The target is a histidine kinase from a Caldilineaceae bacterium, or possibly a single domain of that protein.

Target sequence: MSADVTCAASGLSVPLLFALKLDVDDFQREWSRCNLLANYAGEYIAYQYTQRERAENLISTITNEFLEAVIAVAPSGTWLSLRYQQIAGDLSIEAEHDVSANIRTVYLNFLNALKREESRQHYFELLVAEEPAATKFNQLGLMMLMHDFNVQFITEFSAEGGRLKIQLLTQIEALIT

The starting design is a minibinder of 63 residues: LEGALKTLLLILGPNSEYVIVVDKRSPAYREFVEELERDPRLDVTIEENEEIIVAHIKFKPSQ

Predicted structure:
Amino acid sequence: MSADVTCAASGLSVPLLFALKLDVDDFQREWSRCNLLANYAGEYIAYQYTQRERAENLISTITNEFLEAVIAVAPSGTWLSLRYQQIAGDLSIEAEHDVSANIRTVYLNFLNALKREESRQHYFELLVAEEPAATKFNQLGLMMLMHDFNVQFITEFSAEGGRLKIQLLTQIEALIT
Amino acid sequence: LEGALKTLLLILGPNSEYVIVVDKRSPAYREFVEELERDPRLDVTIEENEEIIVAHIKFKPSQ
Repeated sequence: MSADVTCAASGLSVPLLFALKLDVDDFQREWSRCNLLANYAGEYIAYQYTQRERAENLISTITNEFLEAVIAVAPSGTWLSLRYQQIAGDLSIEAEHDVSANIRTVYLNFLNALKREESRQHYFELLVAEEPAATKFNQLGLMMLMHDFNVQFITEFSAEGGRLKIQLLTQIEALIT
Repeated sequence: LEGALKTLLLILGPNSEYVIVVDKRSPAYREFVEELERDPRLDVTIEENEEIIVAHIKFKPSQ
């Protein structure tokens, strides 16, 4: 069921905007594809907003940071499922993917810690550090999304399947105003 | 949506899949679906009801 992008019109929820099933290898071979997908998402979704250009730029920025973080922890040879939805005034971006076994525990612990109140102080400490922290994945990008763009993350990891579902929620209109 | 088809073709791989949901009242999105249907590289399957169109897009098999 993971990575299933198929929807029947009679059963489809109106909130879905679009969904993609993507080969992680394509993005790991050419990281610029993250920016291309981000620009596409921005252009496609911005038609939903009165301030189209501002919405496009915000959605593109958010998508690019999110995709870079997701691709960085996904193993080669696996699929990424990506879903964009409009839910009660929120833009929802949901990714479902495998997580590389060698970083899985550290990454999941980071995601849990990211949602705690102390993460804002940690974010500020990383921003002012003279030496960038060496990390196995994009900590700064995810923290920026949460603390600068007021993004919420909802995560669910299936230990049996080894798949992470990570959902990003944001109110684009609030960021514009 | 100018340029969106070109960008989409660059990000999709041969085994990738794409699904969009279009409100039938939106001319820009409906026109985009028609552009997708005209592309000879794409296999587009349409499902619809009174309010929406669901388009399933993938590359045609290389044959």

The site on the target comprises a strand running from L17 to D23, the loop residues L12 and L16, and a helical surface that includes R33, L36, L37, Y40, E43, Y44 and Y47. The binder pairs its first strand with the target strand and sets two helices against the helical surface. All structures and binding outcomes here are computational predictions, and none was measured experimentally. Mutations are in the binder, and each variant is compared with the parent, the best design up to that point.

The first variant combines V22I with Y29E and ranks lower than the parent. Binder Y29, in helix 2, lies against target Y44 and Y47 and hydrogen-bonds to the Y44 backbone, whereas glutamate only grazes Y44. Strand position 22 makes marginal contact with either side chain. Losing the aromatic ring is the likelier cause, although the mutations are not tested separately.

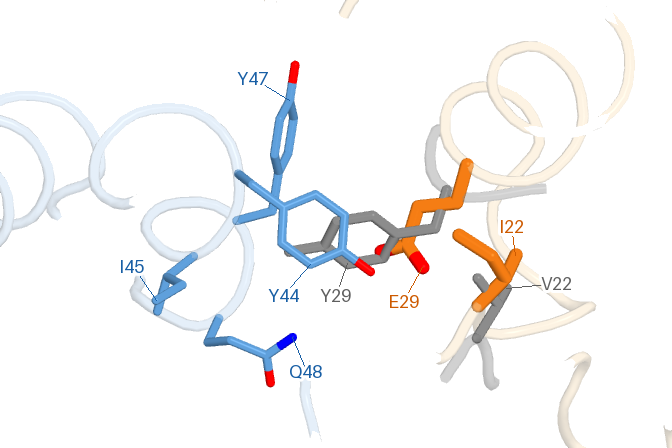
Y29E and V22I near target Y44, Y47 and Q48, with old side chains in gray, new ones in orange and target residues in blue. These views use one predicted model apiece and draw its polar contacts as dashes; some don't hold up in repeat predictions, and the text doesn't count them.

S16A with I52K is disfavored by the calculation. The loop serine brushes target K21, L22, D23 and W79, and alanine retains only a light touch on K21. Position 52, in strand 3, has no steady target contact before or after. The binder shifts, and its Y29 loses the hydrogen bond to target Y44, but neither mutation can be singled out.

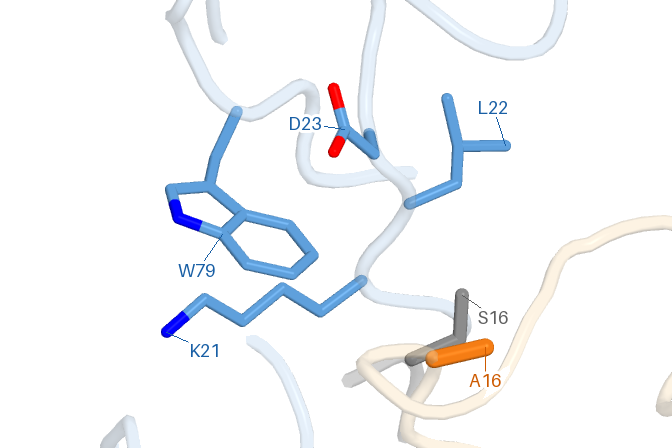
S16A beside target K21, L22, D23 and W79.

E2R together with L8G scores far below the parent, and no reliable complex is predicted. In the parent's helix 1, E2 makes a backbone hydrogen bond to target E43, and L8 rests on target Y40. Glycine removes that nonpolar side chain and tends to destabilize helices, a plausible explanation, though the charge reversal at position 2 may contribute.

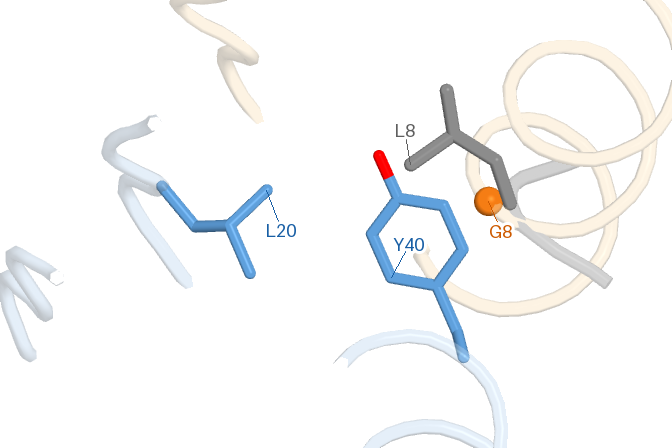
L8G near target L20 and Y40.

L1F is predicted to impair binding. The terminal leucine contacts target E43, Y44 and Y47, and its backbone hydrogen-bonds to Y47. Phenylalanine keeps only the Y44 contact, suggesting that a flexible, branched side chain fits here better than a rigid ring.

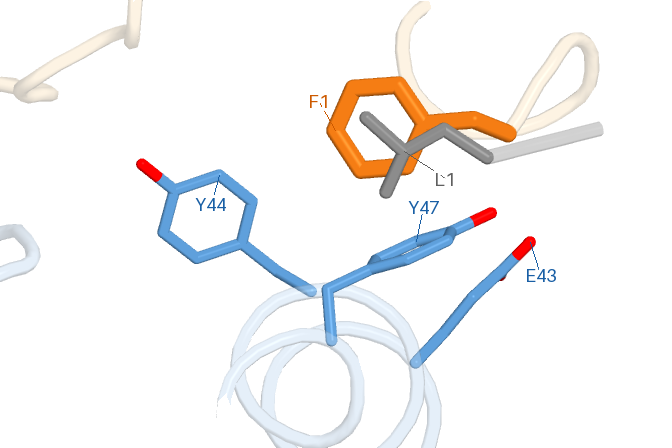
L1F with target E43, Y44 and Y47.

The variant carrying I11L and E47M ranks level with the parent, which is retained. In helix 1, leucine preserves the isoleucine's contacts with target L36 and L37, gives up Y40, and makes a backbone hydrogen bond to R33. Exchanging one aliphatic residue for another appears tolerable on this nonpolar patch. Position 47, in strand 2, loses contacts that were already faint.

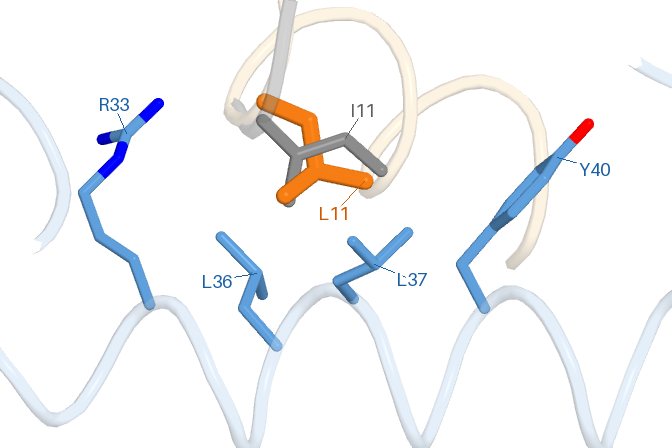
I11L among target R33, L36, L37 and Y40.

Y18T combined with V21A ranks lower. Both mutations shorten side chains on the binder's first strand. Y18 contacts target F18, L20 and Y40 and hydrogen-bonds to Y40, while threonine reaches only L20. Alanine at 21 keeps target L16 and the backbone pairing with L17 but loses L12. Reduced packing at either position could account for the decline.

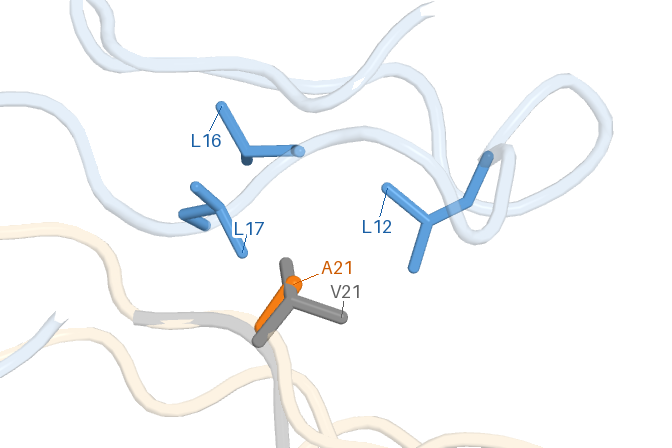
V21A near target L12, L16 and L17.

V22K is strongly disfavored, and the calculation cannot place the binder with confidence. The valine makes only slight contact with target Y44, so lost contacts hardly explain the result. One possibility is that lysine puts a charge where the binder's fold or the interface needs a nonpolar group.

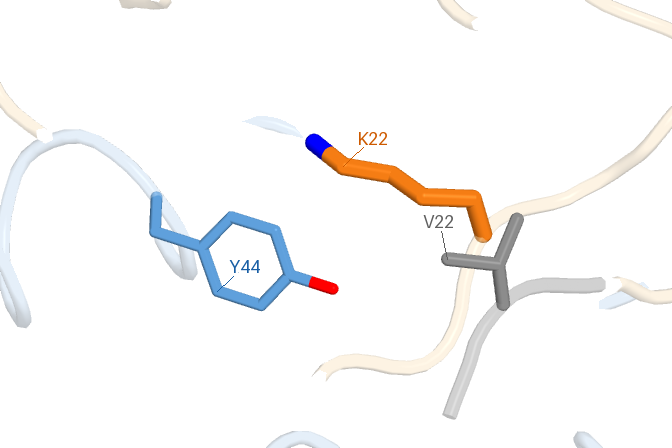
V22K beside target Y44.

With L8F, the variant falls far below the parent and has no dependable binding pose. Leucine in this helix 1 position lies against target Y40. Phenylalanine is also hydrophobic, so its greater bulk and flat shape are the probable difficulty.

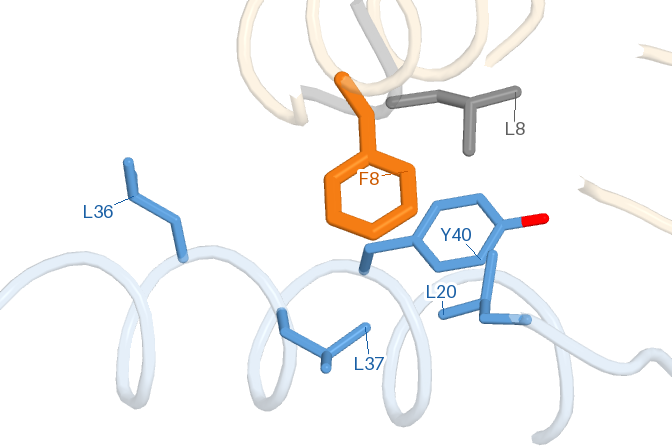
L8F with target L20, L36, L37 and Y40.

F32L is predicted to impair binding severely, leaving the complex poorly defined. Binder F32 extends from helix 2 to meet target Y44. Leucine preserves the nonpolar character, but apparently cannot replace the reach or broad face of the aromatic ring.

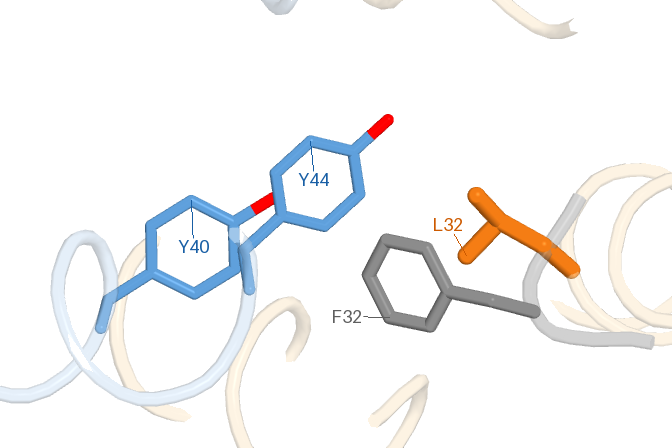
F32L near target Y40 and Y44.

I11Q ranks much lower than the parent. Glutamine touches target L36 and makes a backbone hydrogen bond to R33, but loses L37 and Y40. The binder also moves, separating its Y18 from target F18 and Y40. A polar amide seems poorly suited to the leucine patch, and the disturbance extends beyond the mutated helix.

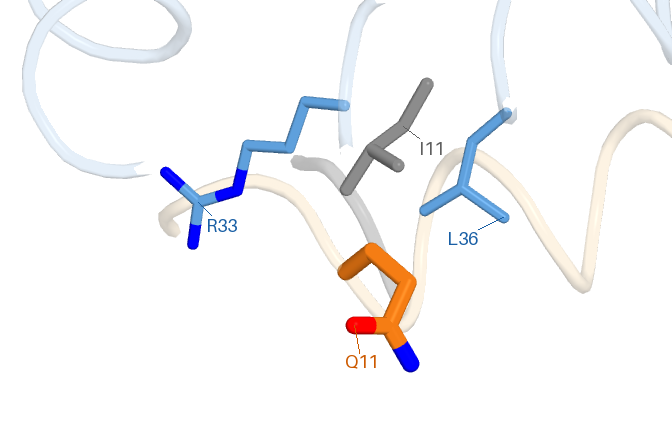
I11Q near target R33 and L36, with the old binder superimposed on the new pose.

E17W leaves predicted binding essentially unchanged and is not adopted. This strand residue keeps its backbone pairing and packing with target K21, while losing contact with target V5. Main-chain hydrogen bonds are available to either residue, which may explain why such different side chains perform alike.

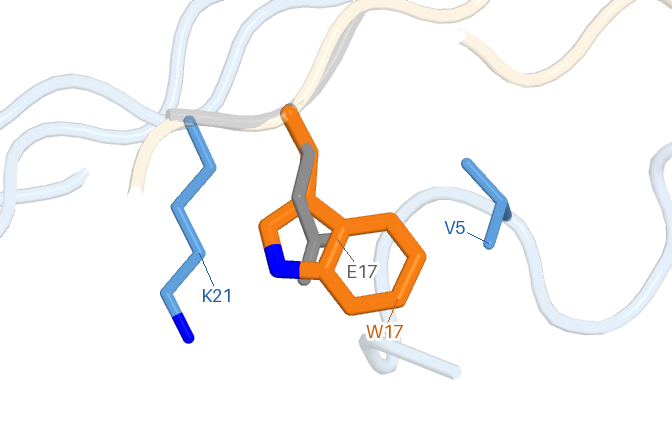
E17W with target V5 and K21.

The pair L10F and V54I is heavily disfavored by the calculation. In helix 1, L10 only skims target R33 and L36, and phenylalanine makes fuller contact with L36. In strand 3, position 54 loses a faint contact with target C7. These small differences do not explain so large a decline, and either mutation could be responsible.

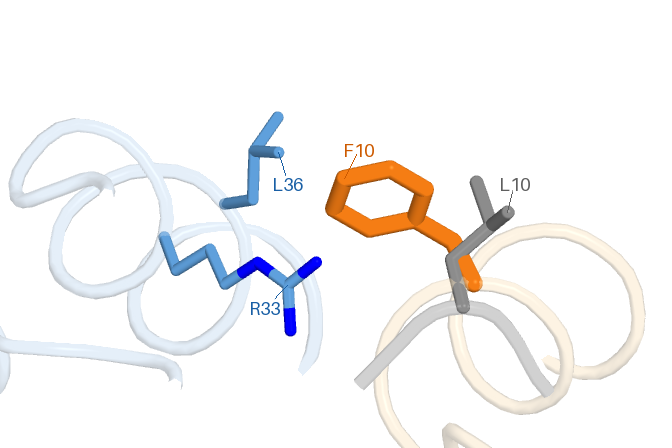
L10F next to target R33 and L36.

I11D scores far below the parent and yields no trustworthy pose. The isoleucine it replaces contacts target L36, L37 and Y40. Burying a carboxylate there would strip away its water with little compensation, an interpretation consistent with the result for glutamine.

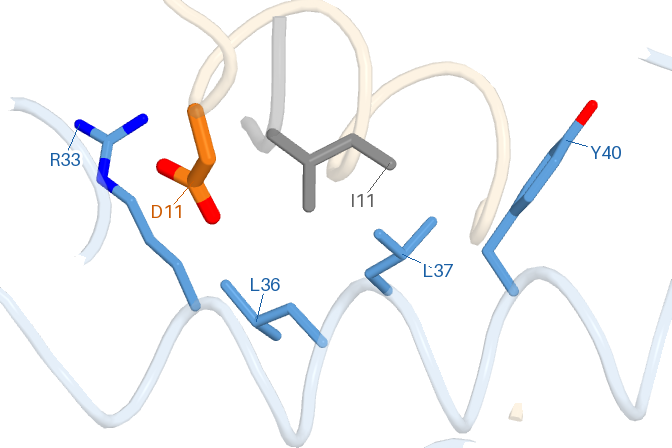
I11D near target R33, L36, L37 and Y40, with the variant superimposed on the earlier design's pose.

I20T is predicted to improve binding, and this variant becomes the parent. Isoleucine on the binder's first strand makes nonpolar contacts with target F18 and Y44. Threonine forms hydrogen bonds to Y44 and to the backbone of target L17. It keeps the β-branched shape that suits a strand, and its hydroxyl probably pays for its burial by finding polar partners.

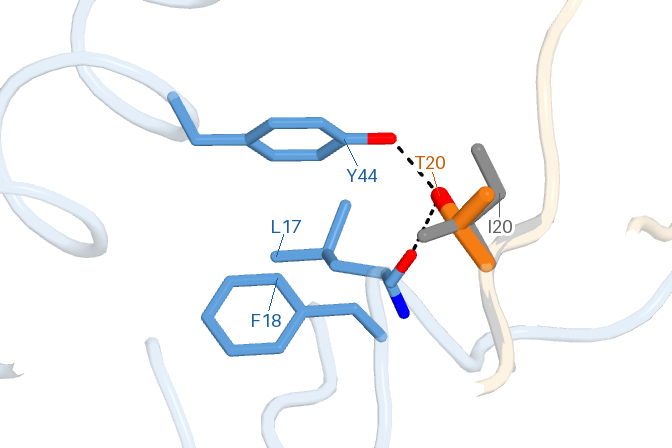
I20T with target L17, F18 and Y44.

L10A with I11A ranks higher, and both mutations are carried forward. A11 loses target Y40 but keeps L36, L37 and its backbone hydrogen bond to R33. Binder A10 and L12 gain backbone hydrogen bonds to R33, while binder T7 reaches target N39 and binder F32 reaches target Y40. Small, helix-favoring side chains may let helix 1 settle closer, although the contribution of each alanine is unresolved.

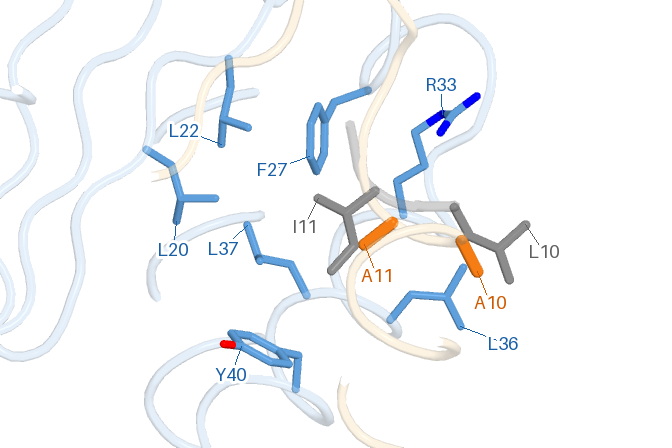
I11A and L10A near target R33, L36, L37 and Y40.

The calculation favors T7N with S16D, and this variant replaces the parent. In helix 1, N7 keeps target Y40 but loses N39. In the loop, where serine made only glancing contacts, D16 rests on target L22 and hydrogen-bonds to the D23 backbone, despite the like charge of nearby D26. Binder L1 and A4 also pick up contacts with target E43. Firmer anchoring of the loop may help, but the gain belongs to the pair.

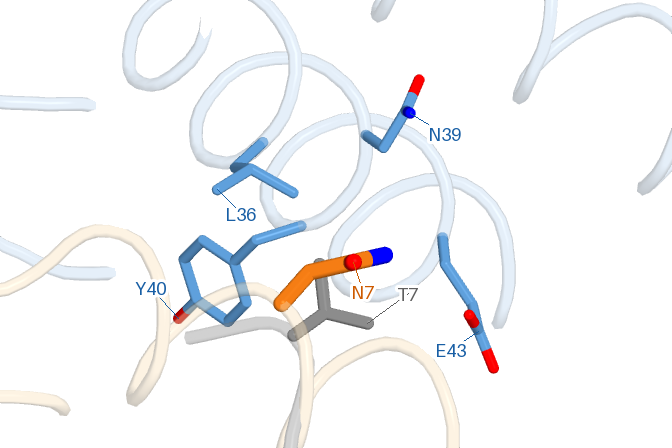
T7N near target L36, N39, Y40 and E43.

L8Y ranks far lower than the new parent. Tyrosine still contacts target Y40, but the binder is displaced: its L1 and A4 lose interactions with target E43, and its T20 loses the hydrogen bond to target L17. As with phenylalanine, the ring seems too large for the space that leucine fills.

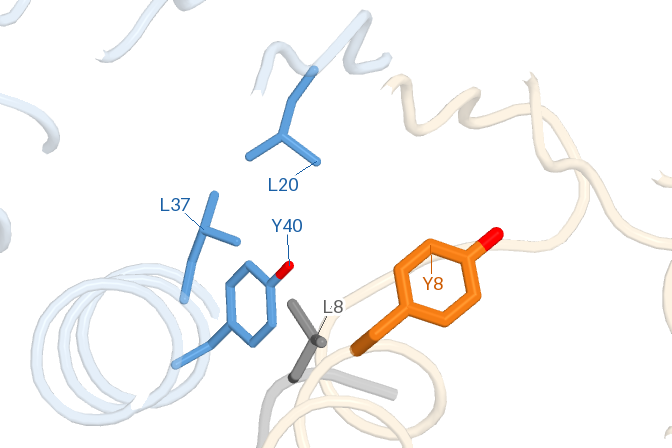
L8Y with target L20, L37 and Y40.

N15S combined with Y18A is predicted to weaken binding greatly. Loop position 15 remains barely in contact with target D23. Alanine at 18, however, gives up the tyrosine's packing on target F18, L20 and Y40 and its hydrogen bond to Y40, and neighboring binder residues V19 and T20 lose packing too. Removal of the ring is the likely cause, in agreement with Y18T, though both variants include a second mutation.

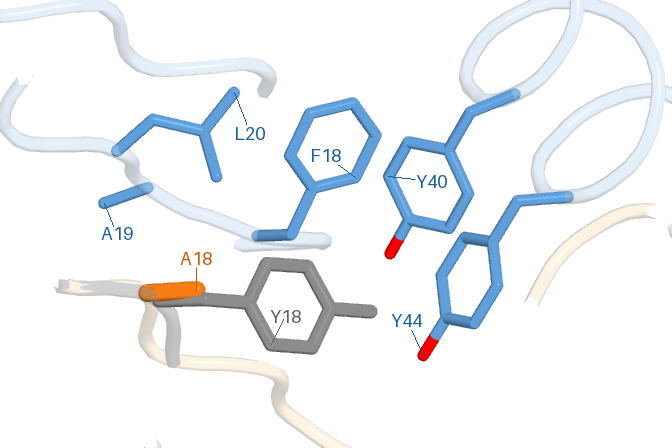
Y18A among target F18, A19, L20, Y40 and Y44.

The best design overall carries T7N, L10A, I11A, S16D and I20T. It ranks far above the starting design, and its interface is predicted with confidence.

Final sequence: LEGALKNLLAALGPNDEYVTVVDKRSPAYREFVEELERDPRLDVTIEENEEIIVAHIKFKPSQ

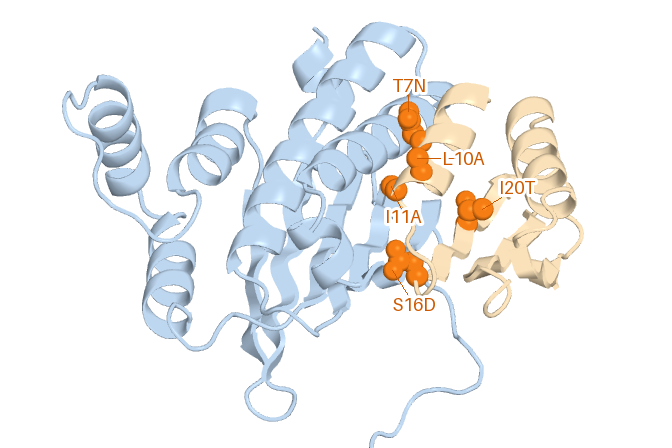
The whole final complex, with the target in pale blue, the binder in pale orange and side chains that differ from the start as orange spheres.

For this target, the predictions favor a binder that pairs its strand with target L17, A19 and K21 and surrounds target Y40, Y44 and Y47 with well-fitted side chains. At binder positions 18, 29 and 32 these are aromatic, with the clearest evidence for F32. At positions 1 and 8, leucine is preferred to an aromatic ring. Position 20 benefits from threonine, which can hydrogen-bond to both Y44 and the target strand, while position 17 tolerates a very different side chain.

Against target L36 and L37, binder position 11 is best kept nonpolar, and alanines at 10 and 11 are favored together. N7 and D16 are likewise supported as a pair. The changes to avoid, according to the calculations, are a polar or charged residue at 11, lysine at 22, a bulky ring or probably glycine at 8, and trimming the aromatic side chains that meet the target's tyrosines.